Student: The target is a carbohydrate-binding domain-containing protein from Planctomycetota: MPLVNPASVFNLRFPCSWKERLWPPAESHLDKACYLPRLAGITDVPDILEIAVGWNEAGLGVRAKVEGLSGSRWCQPTKPEDSDGLHLWIATRPTGESHRAGRFCQRLALLPTGGGKSADKPVAVAAQIPRTSEEASSLPPDAVFIEAVNSSTGWQIEAFLTAPALPGWDPEESPRLGFFAATIDRRLGKIPAFAPPEFPWESDPTTWAELQLIR

The starting minibinder is: MRELLEQLIEVLEKLHEVRPDDKIARKYAERQKRFFKENPDGSKKEETEIMMLFLIRSVVLVAERNPDNKEVQELKDQIIELAMKILEKLDQ

Tutor: Every structure and binding outcome here is a computed prediction, not a measurement.

Student: Is changing the binder's isoleucine 56 to leucine and arginine 57 to lysine favourable or unfavourable for binding?

Tutor: Favourable, by prediction, so this variant becomes the template, the design we build on. Both sit in helix 3. Leu56 still touches target Phe10. Lys57 keeps arginine's hydrogen bond to the target's Thr206 backbone and adds one to target Asn11. That bond may help, but neither substitution is tested alone.

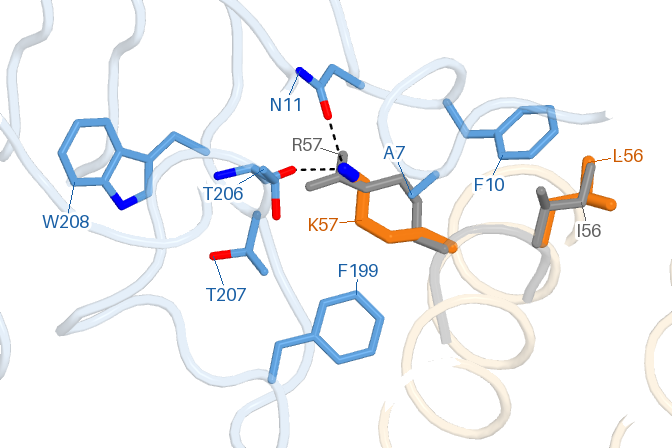
Isoleucine 56 to leucine and arginine 57 to lysine, with old side chains gray, new ones orange, and target residues including Phe10, Asn11 and Thr206 blue. These views use one predicted model apiece and draw its polar contacts as dashes; the description keeps to bonds found in a majority of the models.

Student: Would a glutamate 64 to aspartate variant outcompete the template?

Tutor: Plausibly not; they look evenly matched in prediction, and the template stays. The shorter acid in helix 3 still hydrogen-bonds to target His99, which may explain the tie.

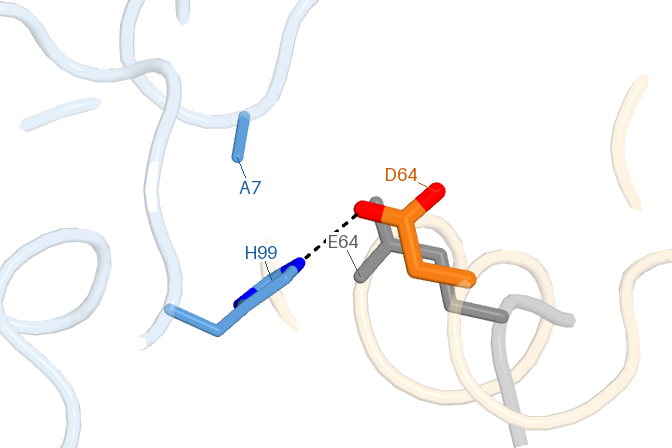
Glutamate 64 to aspartate, with target Ala7 and His99.

Student: Would serine 58 to valine with isoleucine 80 to asparagine hurt the binder's grip?

Tutor: Yes, predicted binding weakens, so both are dropped. Valine meets target Phe199 as serine does, while Asn80 in helix 4 loses a faint contact with target Asn5. Both newcomers are mediocre helix formers, a possible cost, but the contacts give no clear cause.

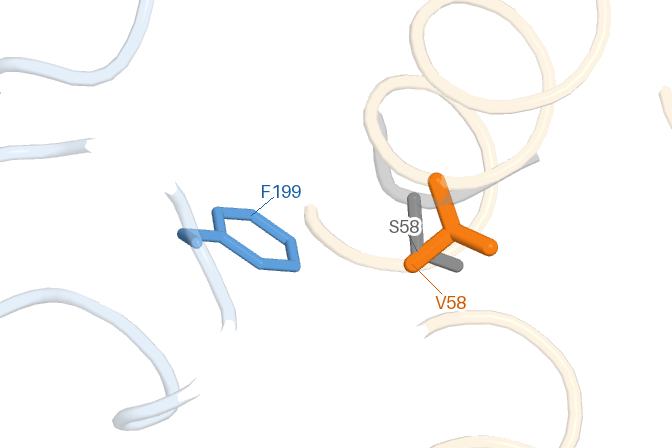
Serine 58 to valine, with target Phe199.

Student: After arginine 31 to tyrosine and glutamate 64 to leucine, does binding go down?

Tutor: Yes, it is predicted to go down, and neither is kept. In helix 2, Tyr31 gives up a salt bridge with target Glu198 for contacts with target Ile42 and Asp44. Leu64 touches target His99 but cannot hydrogen-bond to it. The lost polar pairings may outweigh the gains.

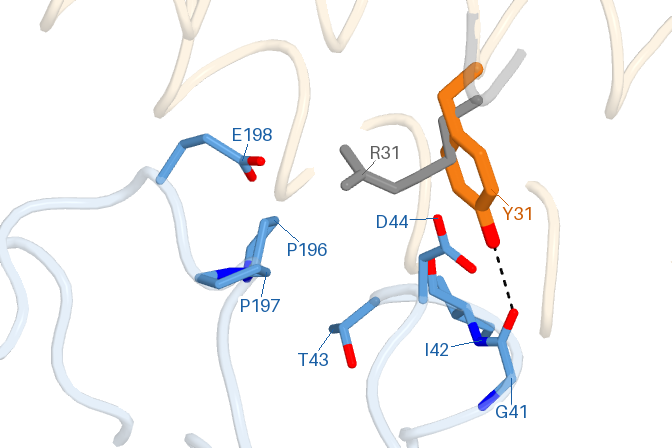
Arginine 31 to tyrosine, with target residues including Ile42, Asp44 and Glu198.

Student: Is isoleucine 24 to tyrosine with leucine 61 to aspartate favourable or unfavourable?

Tutor: Unfavourable, as modelled, so the template stands. Tyr24 in helix 2 adds a hydrogen bond to the target's Glu198 backbone, but Asp61 in helix 3 loses leucine's contacts with target Phe199 and Thr207. A short, charged side chain probably suits that largely nonpolar patch poorly.

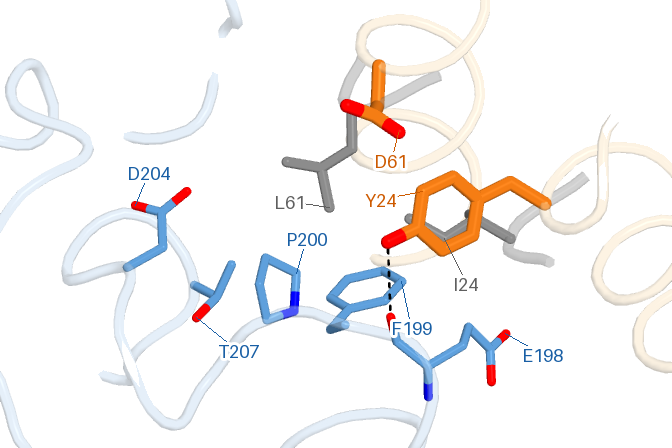
Isoleucine 24 to tyrosine and leucine 61 to aspartate, with target residues including Glu198, Phe199 and Thr207.

Student: Would a tyrosine 28 to glutamine variant outcompete the template?

Tutor: Yes, the prediction suggests it would, and it becomes the template. Tyr28 in helix 2 only grazes target Pro196 and Glu198, and glutamine grazes just the latter. This substitution alone earns the gain, though the contacts do not explain it.

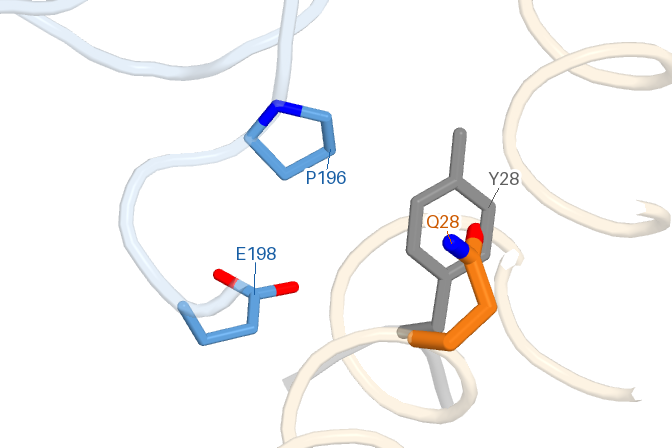
Tyrosine 28 to glutamine, with target Pro196 and Glu198.

Student: Would leucine 53 to isoleucine with glutamate 64 to histidine hurt the grip?

Tutor: No, it is expected to improve, and both join the template. In helix 3, Leu53 rests against target Phe10, whereas Ile53 also reaches target Asn11 and Leu12. His64 lies against target His99 without the former hydrogen bond. Binder Lys57 also shifts its backbone bonding from target Thr206 to Thr207 and Trp208. The helix may seat better, though the credit cannot be divided.

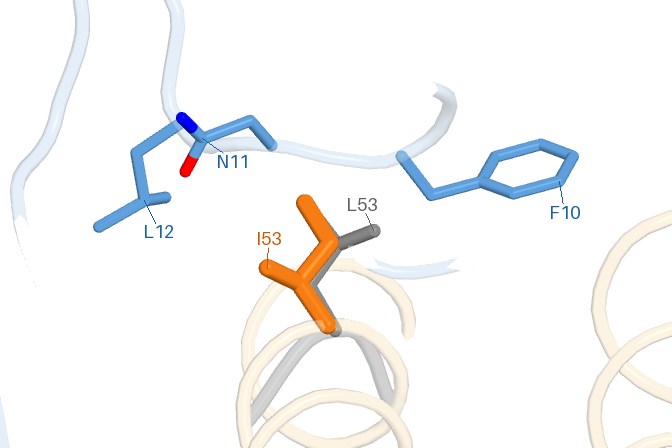
Leucine 53 to isoleucine, with target Phe10, Asn11 and Leu12.

Student: After serine 58 to alanine and methionine 84 to glutamine, does binding drop?

Tutor: No, predicted binding stays level, and neither is adopted. Ala58 still meets target Phe199, suggesting serine's hydroxyl is dispensable. In helix 4, methionine's packing against target Phe10 gives way to light contact with target Pro6 and Phe10.

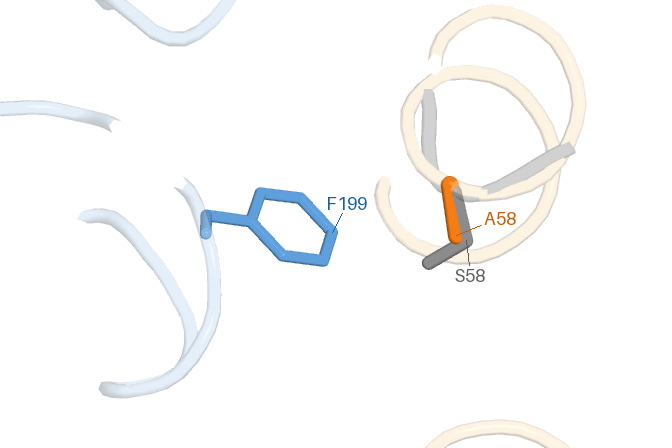
Serine 58 to alanine, with target Phe199.

Student: Is isoleucine 9 to valine with leucine 87 to isoleucine favourable or unfavourable?

Tutor: Neither; the prediction looks neutral, leaving the template unchanged. Position 9 in helix 1 has no lasting target contact either way. Ile87 in helix 4 loses leucine's contact with target Phe10, apparently at little cost.

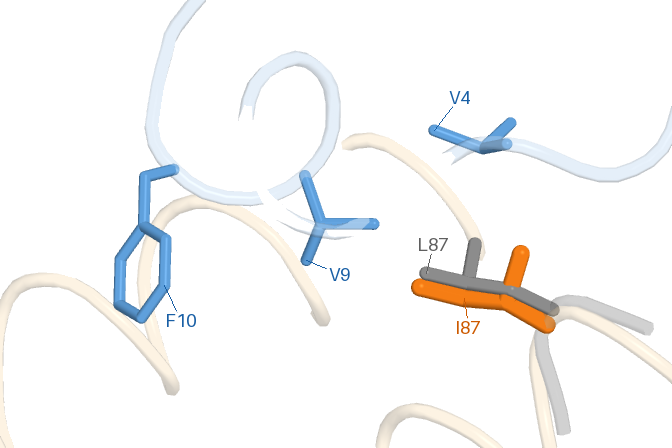
Leucine 87 to isoleucine, with target Val4, Val9 and Phe10.

Student: Would a valine 11 to alanine variant outcompete the template?

Tutor: Plausibly not; they are modelled as about equal, so valine stays. Neither side chain at this helix 1 position engages the target.

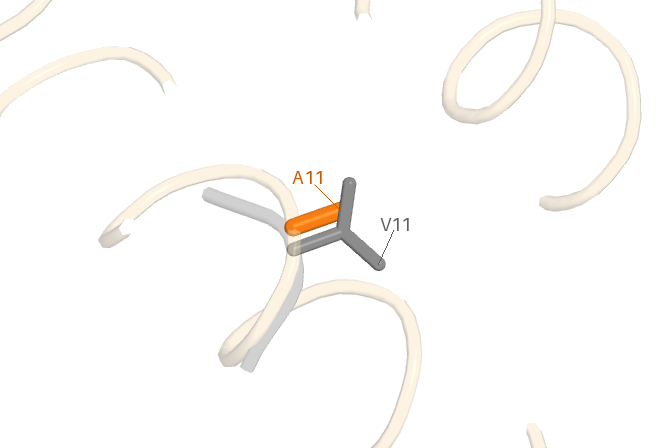
Valine 11 to alanine, with no target residue close enough to draw.

Student: Would isoleucine 24 to threonine with lysine 57 to histidine hurt the grip?

Tutor: Yes, computed binding weakens, and both are discarded. Position 24 trades target Glu198 for Phe199. His57 bonds to the target's Ala7 backbone but loses lysine's hydrogen bonds to target Asn11, Thr207 and Trp208. Histidine may lack the reach for that network, although Thr24 could share the blame.

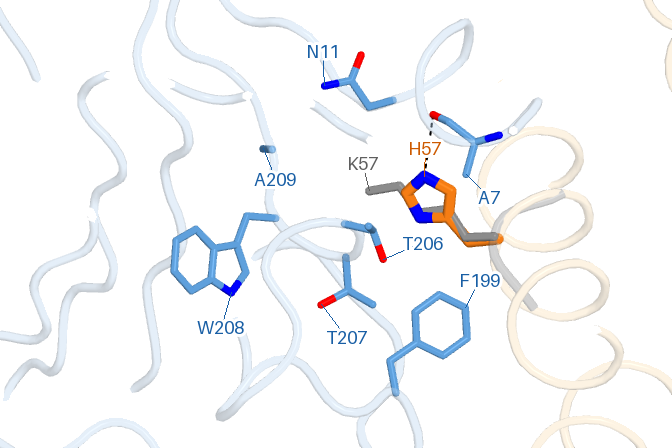
Lysine 57 to histidine, with target residues including Ala7, Asn11, Thr207 and Trp208.

Student: After aspartate 77 to asparagine, does binding go down?

Tutor: No, it stays level in the prediction, and aspartate remains. Charged or neutral, this helix 4 residue makes no persistent contact with the target.

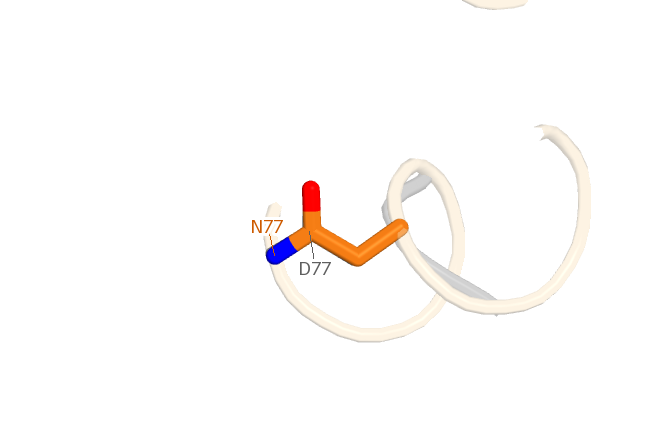
Aspartate 77 to asparagine, with no target residue near enough to show.

Student: Is lysine 27 to arginine with arginine 34 to lysine favourable or unfavourable?

Tutor: Neither; the computed effect is neutral, so the template holds. In helix 2, Arg27 adds a salt bridge to its contact with target Glu198, while Lys34 loses the bridge to target Asp44. The two effects may cancel.

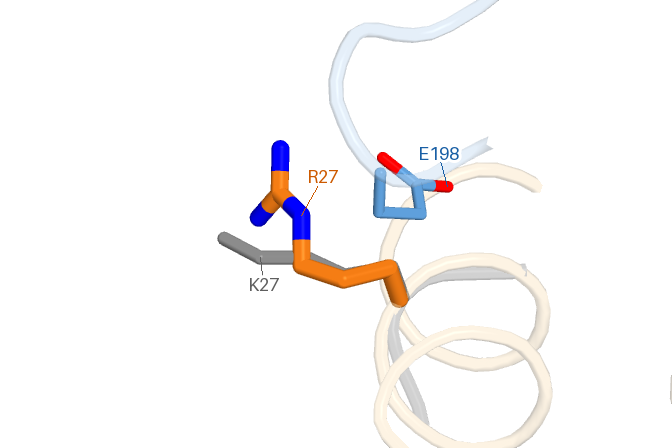
Lysine 27 to arginine, with target Glu198.

Student: Would a variant with methionine 51 to phenylalanine and isoleucine 53 to methionine outcompete the template?

Tutor: No, it is predicted to lose, so neither carries forward. Phe51 in helix 3 keeps the contact with target Ile42, but Met53 retains only target Leu12, losing Phe10 and Asn11. Binder Lys57 returns its backbone bonding to target Thr206. Losing isoleucine's branched shape may loosen the fit, or the bulky Phe51 may disturb it.

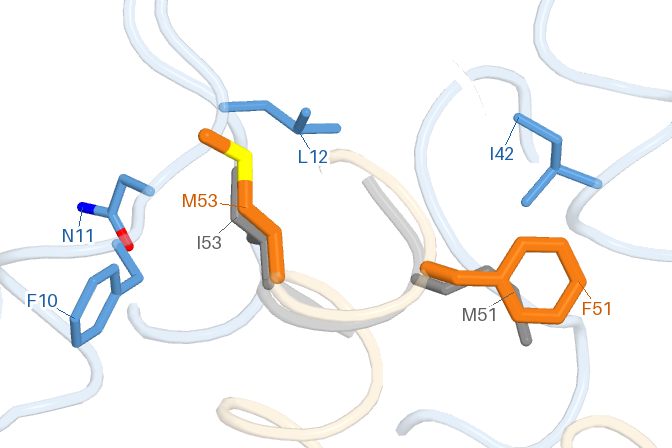
Methionine 51 to phenylalanine and isoleucine 53 to methionine, with target Phe10, Asn11, Leu12 and Ile42.

Student: Would lysine 23 to asparagine with methionine 84 to leucine hurt the grip?

Tutor: No, modelled binding holds steady, and the template is unchanged. The shorter Asn23 in helix 2 only brushes target Glu198, which lysine leans against, and Leu84 preserves the nonpolar contact with target Phe10.

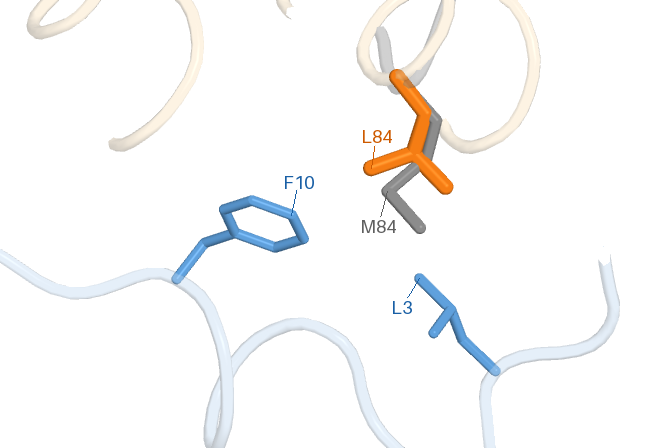
Methionine 84 to leucine, with target Leu3 and Phe10.

Student: After methionine 84 to glutamine alone, does binding fall?

Tutor: No, it is expected to stay level, and methionine is kept. The polar glutamine only skims target Phe10, suggesting that methionine's closer packing contributes little.

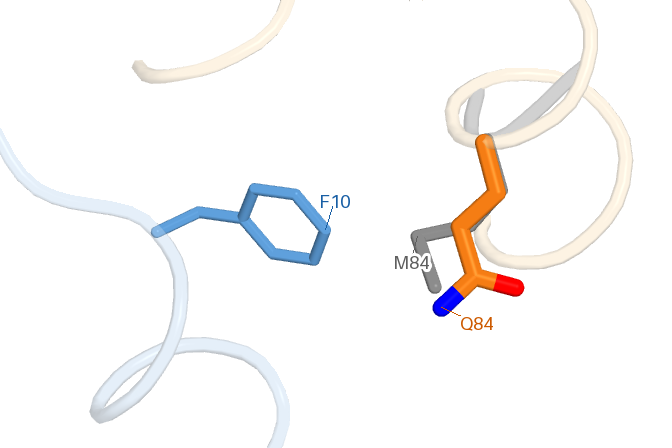
Methionine 84 to glutamine, with target Phe10.

Student: Which design is best overall?

Tutor: The template carrying Gln28, Ile53, Leu56, Lys57 and His64, which is predicted to bind far better than the start, with a confidently modelled interface: MRELLEQLIEVLEKLHEVRPDDKIARKQAERQKRFFKENPDGSKKEETEIMMIFLLKSVVLVAHRNPDNKEVQELKDQIIELAMKILEKLDQ

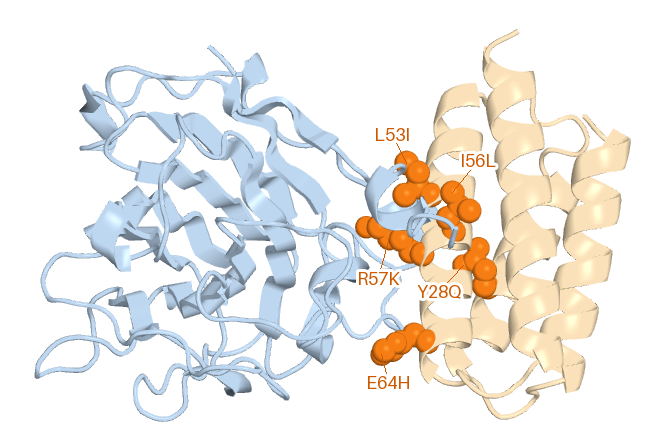
The final complex, with the target pale blue, the binder pale orange and side chains that differ from the start as orange spheres.

Student: What does this target want from a binder?

Tutor: The predictions favour a largely nonpolar face on helix 3. Ile53 and Leu56 cover target Phe10, Ile50 and Met51 meet target Ile42, and Leu61 lies against target Phe199 and Pro200. Binder Phe54, never varied, nestles among target Leu12, Ile42 and Phe194 to Pro196. Within that face, they favour a long, flexible hydrogen-bond donor, Lys57, reaching target Asn11 and the Thr207 and Trp208 backbone.

On helix 2, they favour glutamine over tyrosine at 28, and positive partners for target Glu198 and Asp44, supplied by Arg31 and Arg34. Binder positions 9, 11, 77, 84 and 87 tolerate the substitutions tried.

The things to avoid appear to be an acid at binder position 61, histidine at 57, methionine at 53, valine at 58 and tyrosine at 31. Each comes paired with another substitution, so those warnings remain inferences.